Q: The target is a type II toxin-antitoxin system mRNA interferase toxin of the RelE/StbE family, from Ignavibacteria.

Target sequence: MNKLVLSPHFKKAYKKIVRKIPLLQEQIDSSIKLLEKDIYDVKLKTHKLSGELLGCYACSCGYDCRIIFTIEEEDNVQIILLITIGTHDEIY

Starting binder: MEVELSKEEEEKLREILKKEDLEELIKFMIEVAEKYGYEPIADKVEYSKVGPLHILEFTLKNGLLLIIVIVQNKKGKVRVRPIVLPNQ

Folding the sequences together gives this model.
């Protein structure tokens, strides 16, 4: 299992999207569990980002929903840091 | 954008982290951000330490959010990752 860490901004963004689109919560929580288990699970569609988000990854968390995260390493342990969550237009 | 710290900057960051002096850390990271063309608002910062990660979240003067992630391994090597987001 990967060590999963939520940034302060991710926590705020999670609350915001769940309030706006409550039906996404179950899919978001499922994606977070998959990230903790295997970031390359086919359902996540994980991919690297470029430009201003170079060094970050994105994955799917449901309908028009993306989680942005980084992979940080501490002494042979991978830490998955969740940076933000939002719709395609909010992130890109 | 990636930040490349000089050997002197890296050593200073290591000393600041060892002291656990948050005010000095914030001042240092503002200086680094300004070197790379960002303009953080000094009193609009949120700090969090989660495990080995030091996370600074600055509101920039242009309204964007600058997240600075600092990771230090057991050998003392530091990495600094800036991430810029819309502030929504």
């Amino acid at each position: 299992m990967n060590k999963l860490v939520l940034s302060p901004h991710f926590k705020k963004a999670y609350k915001k999207i769940v309030r706006k689109i409550p039906l996404l919560q179950e899919q978001i929580d499922s994606s977070i569990k998959l990230l903790e288990k295997d970031i390359y699970d086919v359902k996540l569609k994980t991919h690297k980002l470029s430009g201003e988000l170079l060094g970050c990854y994105a994955c799917s968390c449901g309908y028009d929903c993306r989680i942005i995260f980084t992979i940080e390493e501490e002494d042979n342990v991978q830490i998955i840091l969740l940076i933000t969550i939002g719709t395609h237009d909010e992130i890109y | 954008m990636e930040v490349e710290l000089s050997k002197e900057e890296e050593e200073k960051l290591r000393e600041i982290l060892k002291k656990e002096d948050l005010e000095e850390l914030i001042k240092f990271m503002i200086e680094v951000a300004e070197k790379y063309g960002y303009e953080p608002i000094a009193d609009k910062v949120e700090y969090s330490k989660v495990g080995p990660l030091h996370i600074l979240e600055f509101t920039l003067k242009n309204g964007l959010l600058l997240i600075i992630v600092i990771v230090q391994n057991k050998k003392g090597k530091v990495r600094v990752r800036p991430i810029v987001l819309p502030n929504q």

A: All structures and binding changes here are computed predictions, not measurements.

Q: Binder L53, on the second strand, rests against target V5, E72, I79 and L81. Does L53M improve predicted binding?

A: No, it worsens it. Methionine keeps the other contacts but leaves target V5. Its flexible, unbranched chain may fit this mostly hydrophobic patch less snugly.

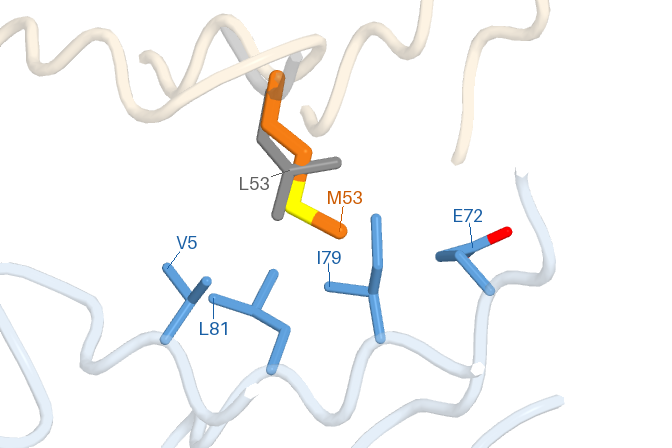
L53M beside target V5, E72, I79 and L81, with the old side chain gray, the new one orange and target residues blue. The close-ups each come from a single predicted structure, whose polar contacts are dashed; a bond that most other predictions lack is treated as absent in the text.

Q: Binder L85, on the fourth strand, lies against target T84. Is L85K a predicted upgrade?

A: No, it's a large downgrade. Lysine keeps that contact and hydrogen-bonds to target H9, but binder Q88 loses its hold on target E90. Placing a charge in a leucine's site may cost more than the new bond returns.

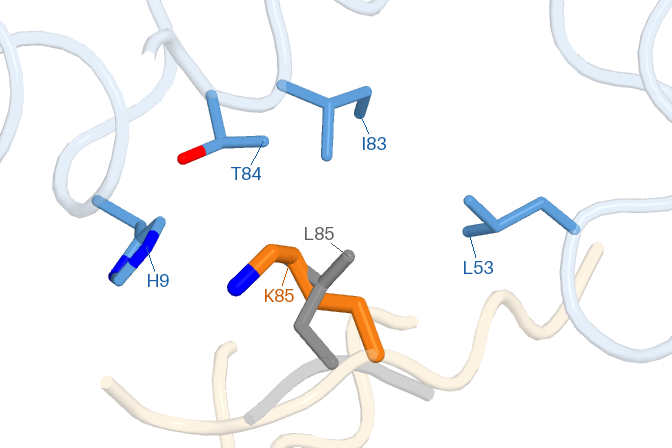
L85K with target H9, L53, I83 and T84.

Q: Binder E57, on the second strand, touches target P8 and H9 and hydrogen-bonds to the H9 backbone. Is E57Y predicted to bind better, worse or the same?

A: Far worse. Tyrosine touches both residues but loses the hydrogen bond, and binder E46, L53 and R79 each lose an interaction. The bulky ring probably displaces the binder while failing to replace the carboxylate.

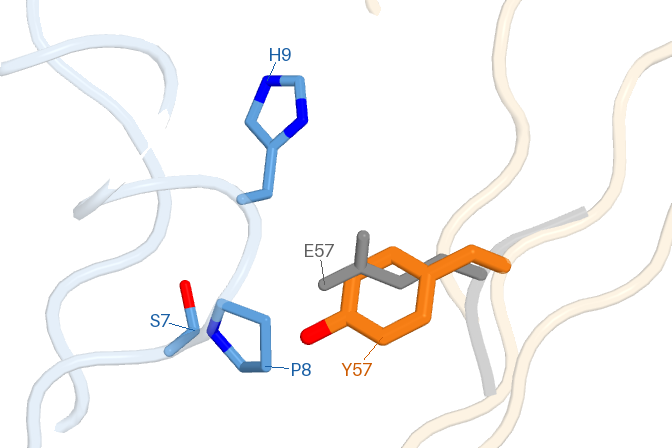
E57Y with target S7, P8 and H9.

Q: Binder V50, on the first strand, contacts target V5. Where does V50S stand in predicted binding?

A: Ahead, so it becomes the parent sequence. Serine still touches target V5, binder E46 gains contact with target P8, and binder Q88 loses its hydrogen bond to target E90. These shifts don't clearly explain the gain.

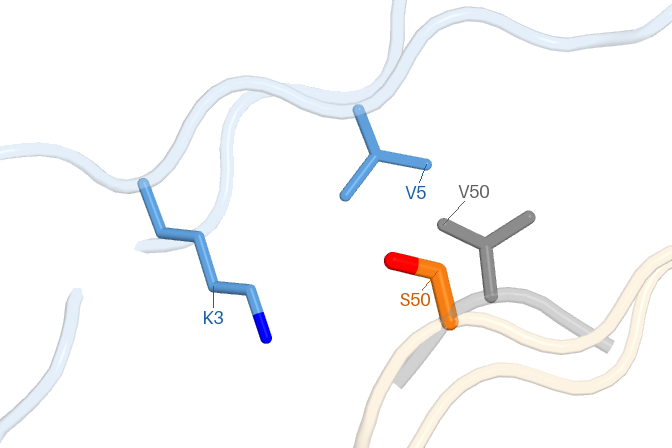
V50S with target K3 and V5.

Q: E57D shortens the binder glutamate that meets target P8 and H9. Does it make a better binder in the prediction?

A: No, a worse one. Aspartate keeps the backbone hydrogen bond and the P8 contact but no longer lies against H9. Glutamate's extra reach seems to matter along with its charge.

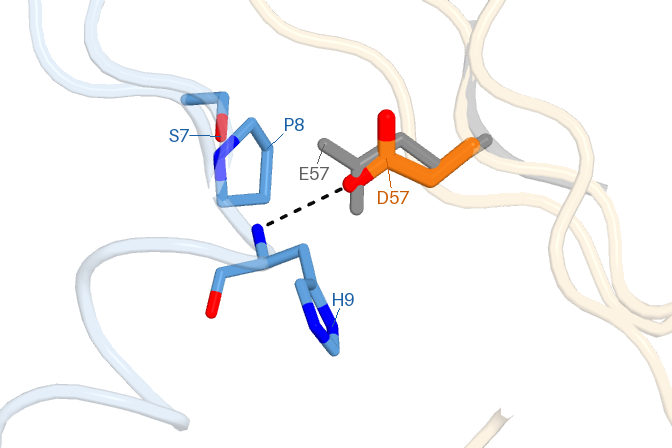
E57D with target S7, P8 and H9.

Q: The next design combines E46F, E57Y, L65F and V71A. Binder E46 touches target P8 and forms a salt bridge with target K12, E57 bonds to target H9, and third-strand L65 and V71 meet target H9 and E72, respectively. Is it a predicted upgrade?

A: No, a large downgrade. The salt bridge and hydrogen bond disappear, F65 stays on target H9, and A71 shifts to target E74. E57Y is a plausible contributor, given its effect alone, but the four effects can't be separated.

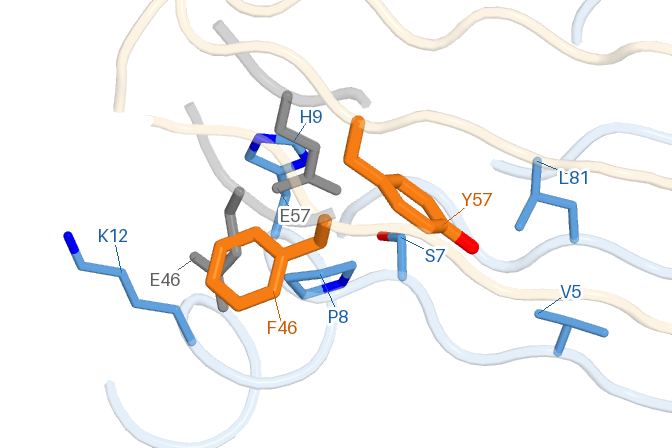
E57Y and E46F with target V5, S7, P8, H9, K12 and L81.

Q: Consider S48L, L65F, R81S and I83N together. Binder S48 touches target P8 and L65 touches target H9. On the fourth strand, R81 pairs with target E72, and I83 sits against target C56 and I83. Is predicted binding better, worse or the same?

A: Much worse. L48 and F65 keep their partners, but S81 has no steady contact and N83 only grazes target L54 and C56. Losing both a salt bridge and hydrophobic packing likely hurts, though no replacement is isolated.

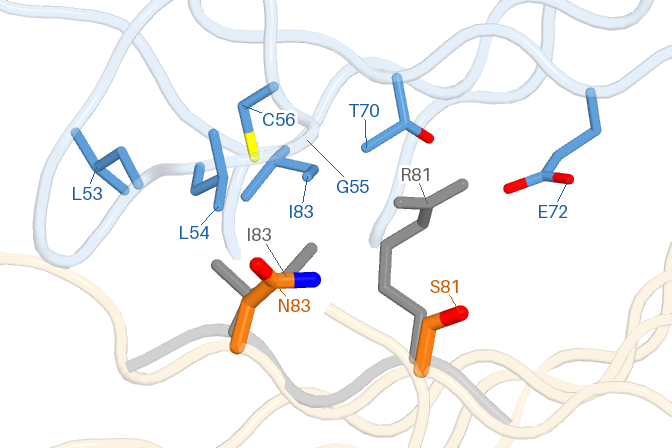
I83N and R81S with target L53, L54, G55, C56, T70, E72 and I83.

Q: L53P replaces the binder leucine on target V5, E72, I79 and L81. Where does it stand against the parent sequence?

A: Behind, by prediction. Proline reaches only target V5 and I79, and nearby binder S50 and P52 lose contacts too. Its constrained backbone and missing amide hydrogen may distort the strand.

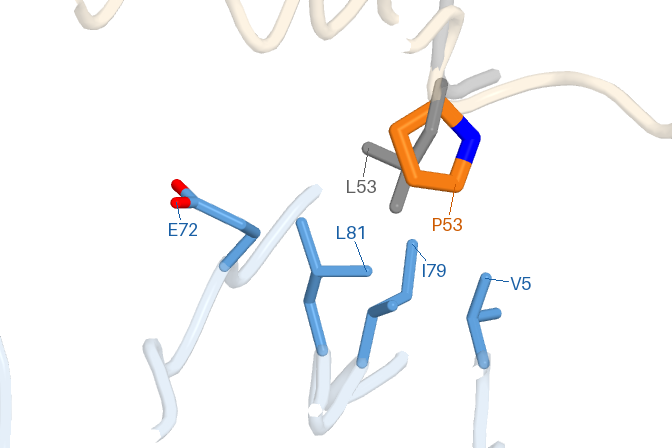
L53P with target V5, E72, I79 and L81.

Q: Binder E46, on the first strand, touches target P8 and pairs with target K12. Does E46V strengthen predicted binding?

A: No, it's about the same, and the parent sequence stays. Valine keeps the P8 contact without the salt bridge, suggesting that this charge pair contributes little.

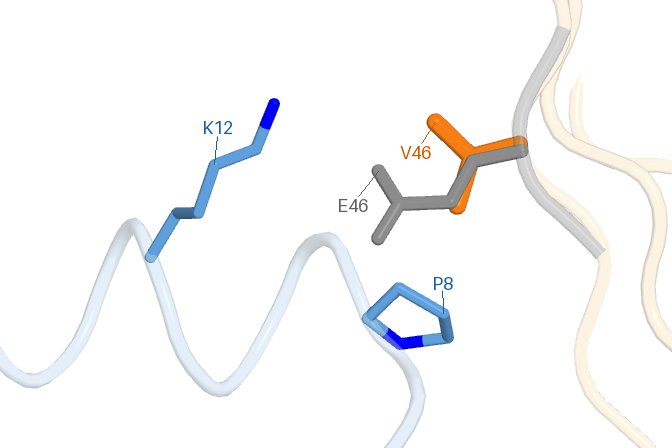
E46V with target P8 and K12.

Q: Binder S48, on the same strand, also touches target P8. Is S48E a predicted upgrade?

A: No, it's a sideways move. Glutamate keeps that contact and adds a salt bridge to target K11, while binder E46 slips off P8. Water may compete for the new charge pair, leaving little net benefit.

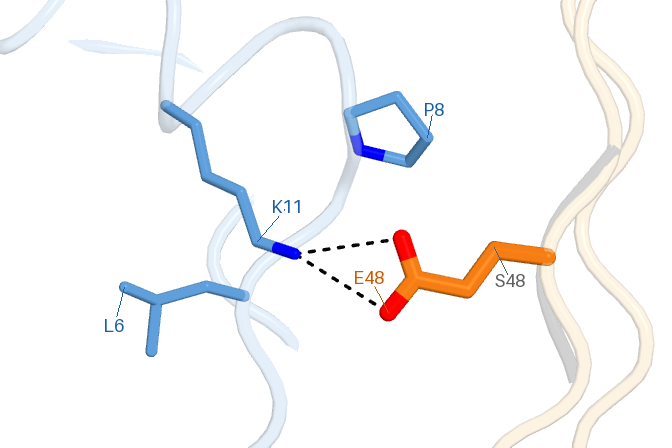
S48E with target L6, P8 and K11.

Q: L53V shrinks the binder side chain facing target V5, E72, I79 and L81. Is predicted binding better, worse or the same?

A: About the same. Valine touches only target I79, but binder I55 gains target S7 and P8, which may compensate. Valine also suits strands well, so backbone shape could matter more here than reach.

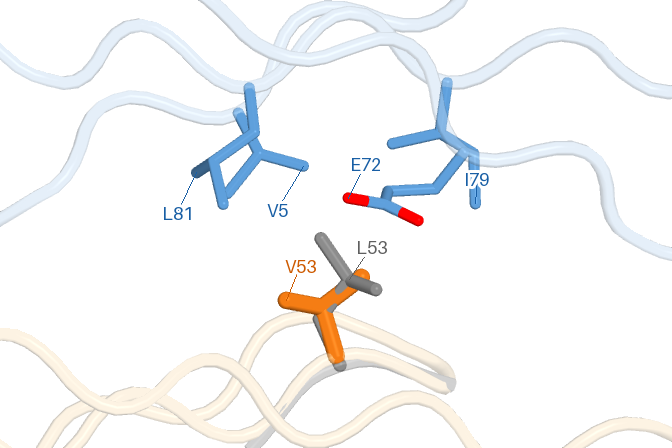
L53V with target V5, E72, I79 and L81.

Q: Next come E46S, P52A, E57M and K74E together. Binder E46 meets target P8 and K12, and E57 meets target P8 and H9. In the loops, binder P52 touches target E74 and I79, while K74 makes backbone hydrogen bonds to target E74 and D75. Where does this design stand?

A: Far behind in the prediction. S46 has no steady partner, A52 leaves target I79, and M57 loses the hydrogen bond. The binder's new E74 sits near the like-charged target D75, and binder R79 loses its salt bridge to target E72. Any of these could contribute.

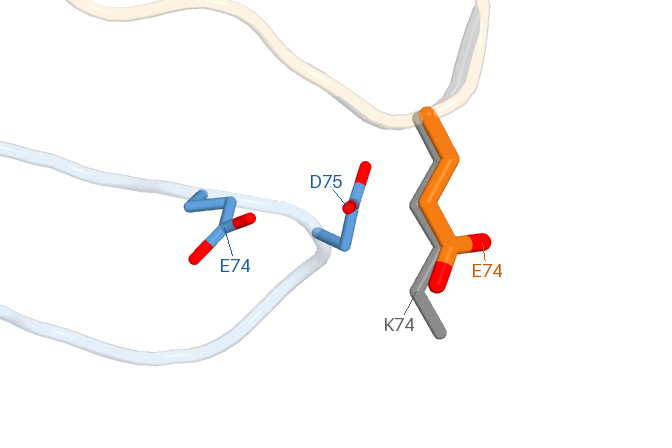
K74E with target E74 and D75.

Q: Binder K74 also rests against target D75. Does K74R alone make a better binder?

A: No, predicted binding is essentially unchanged. Arginine adds a salt bridge to target D75 but loses the backbone bond to target E74, and binder Q88 loses one to target K16. These changes may cancel.

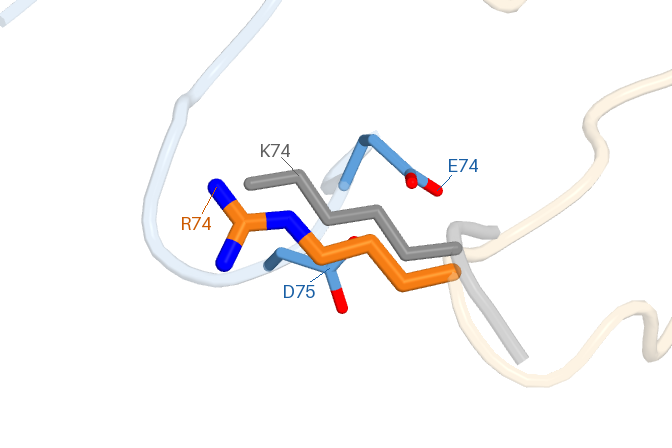
K74R with target E74 and D75.

Q: Another design combines E46V, N73S, V84P and P86K. Binder E46 meets target P8 and K12. The others make only glancing contact: N73 with target E74 and D75, V84 with target L53, and loop residue P86 with target E90. Is it a predicted upgrade?

A: Yes, and all four replacements enter the parent sequence. V46 keeps target P8 and S73 remains marginal. P84 settles against target E52, while K86 lies along target Y92 and hydrogen-bonds to its backbone. E46V alone is neutral, so the new contacts at 84 and 86 are plausible causes, though neither is isolated.

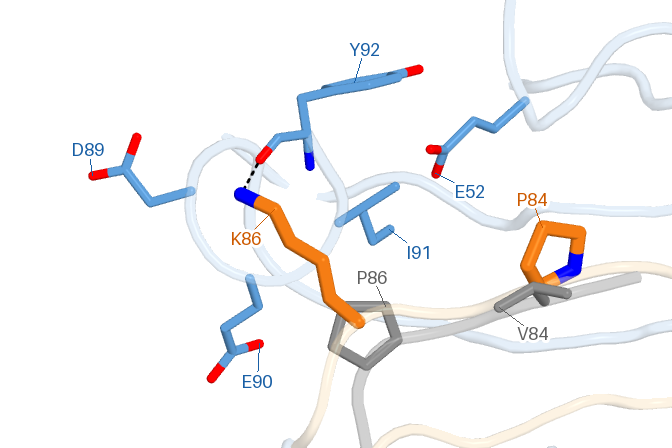
P86K and V84P with target E52, D89, E90, I91 and Y92.

Q: Take P52Q, I55M, I67Q and S73Q together. Binder P52 touches target E74 and I79, I55 touches target L81, I67 touches target H9, and S73 brushes target E74 and D75. Is predicted binding better, worse or the same?

A: Worse. Q52 gains a backbone bond to target E74 but leaves I79, M55 adds target S7, and Q67 trades target H9 for S7 and I83. Q73 hardly engages. Binder R79 loses its salt bridge and K86 leaves target Y92, so the new polar contacts may not repay the disruption.

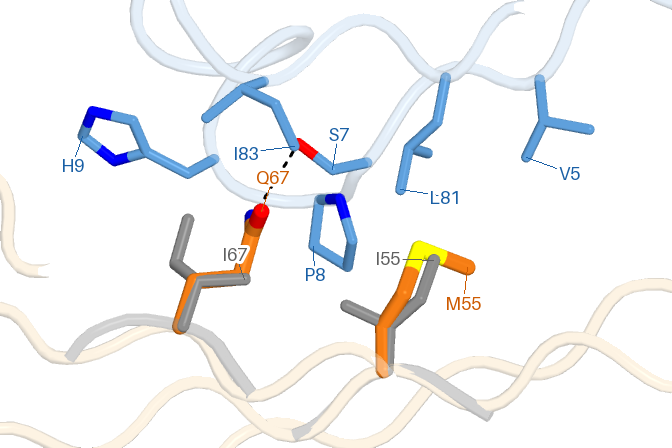
I55M and I67Q with target V5, S7, P8, H9, L81 and I83.

Q: Binder V46 rests on target P8. Where does V46I stand in predicted binding?

A: Roughly level with the parent sequence. Isoleucine keeps the same partner, and binder V71 gains target E74. The extra carbon appears to find nothing useful to fill.

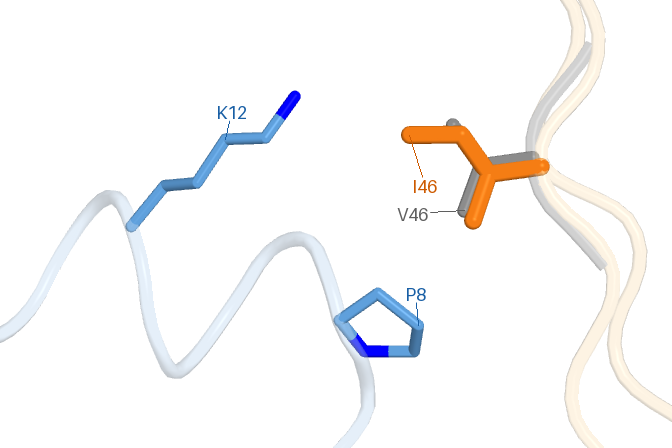
V46I with target P8 and K12.

Q: Binder L53 now contacts target V5, I79 and L81. Does L53I improve predicted binding?

A: No, it's about the same. Isoleucine touches target E72 and I79, and binder I55 picks up target P8. As with valine, a branched hydrophobic side chain seems sufficient.

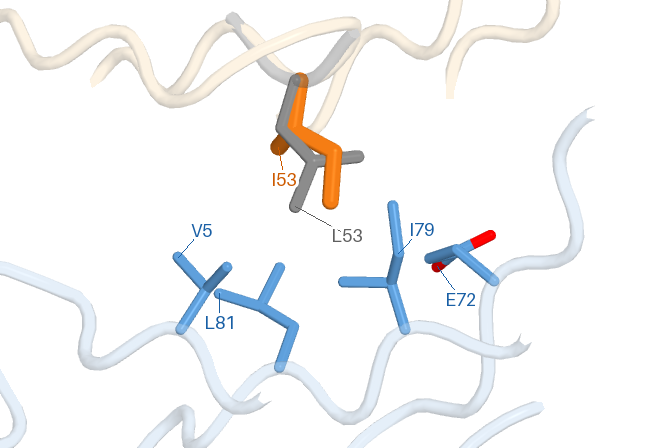
L53I with target V5, E72, I79 and L81.

Q: What about I55K, Q72I, I83L and K86R together? Binder I55 touches target L81, Q72 skims target E74, I83 meets target C56 and I83, and K86 holds target Y92. Is this a predicted upgrade?

A: No, a large downgrade. The complex has no reliable predicted arrangement, so new contacts can't be assigned. A lysine facing hydrophobic target L81 could be costly, but that is conjecture.

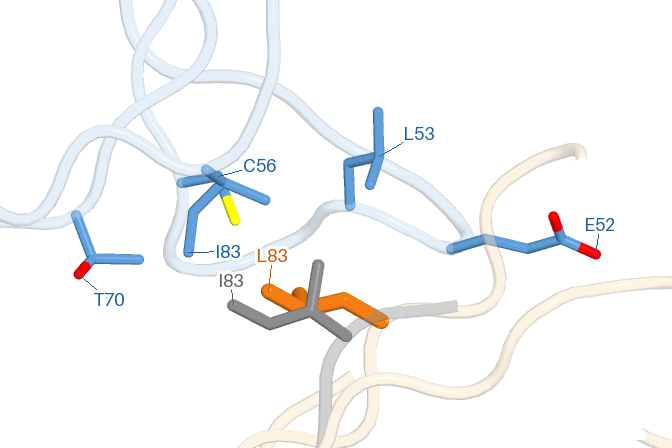
I83L with target E52, L53, C56, T70 and I83.

Q: I83P replaces just the binder isoleucine against target C56 and I83. Is predicted binding better, worse or the same?

A: Far worse. Proline makes no steady contact, binder P84 leaves target E52, and binder M1 loses its backbone bond to target L54. Proline probably both removes hydrophobic packing and distorts the strand.

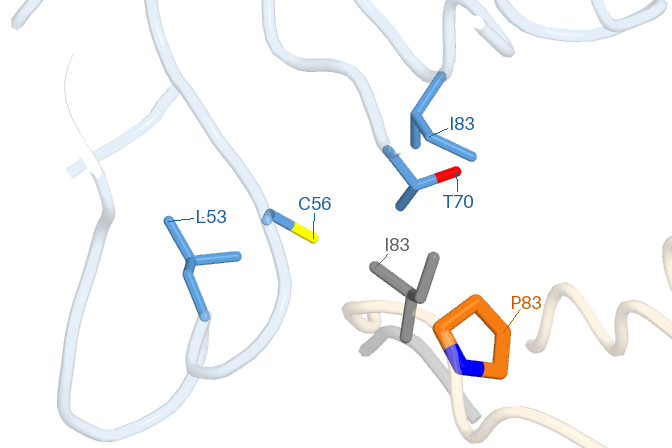
I83P with target L53, C56, T70 and I83.

Q: Which design is best overall?

A: The one carrying E46V, V50S, N73S, V84P and P86K. It is predicted to bind far better than the start, with a confidently modelled interface.

Final binder: MEVELSKEEEEKLREILKKEDLEELIKFMIEVAEKYGYEPIADKVVYSKSGPLHILEFTLKNGLLLIIVIVQSKKGKVRVRPIPLKNQ

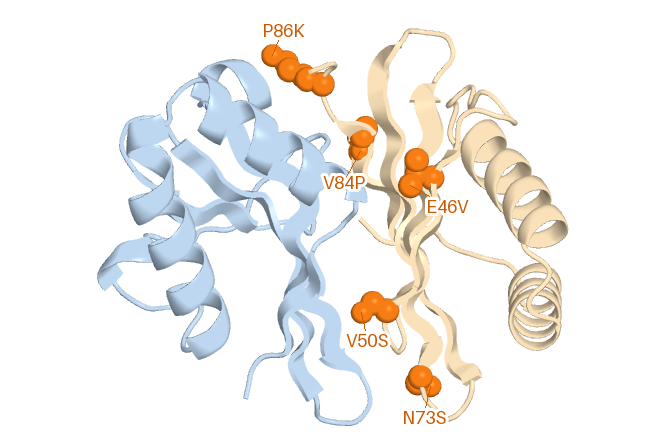
The final complex, with the target pale blue, the binder pale orange and side chains that differ from the start as orange spheres.

Q: What does this target want from a binder?

A: The predictions favor a sheet presenting branched hydrophobic side chains: leucine, isoleucine or valine at binder 53 against target I79, isoleucine at 83 against target C56 and I83, and leucine at 85 against target T84. They favor glutamate at 57, which both lies against target H9 and bonds to its backbone, and serine over valine at 50.

The best design also has I55 on target L81, R79 and R81 paired with target E72, P84 on target E52, and K86 on target Y92, though their separate contributions are unresolved. Binder positions 46, 48 and 74 tolerate some change, and salt bridges there bring no clear predicted gain.

The predictions disfavor proline at 53 or 83, methionine at 53, lysine at 85, and a shorter acid or bulky ring at 57.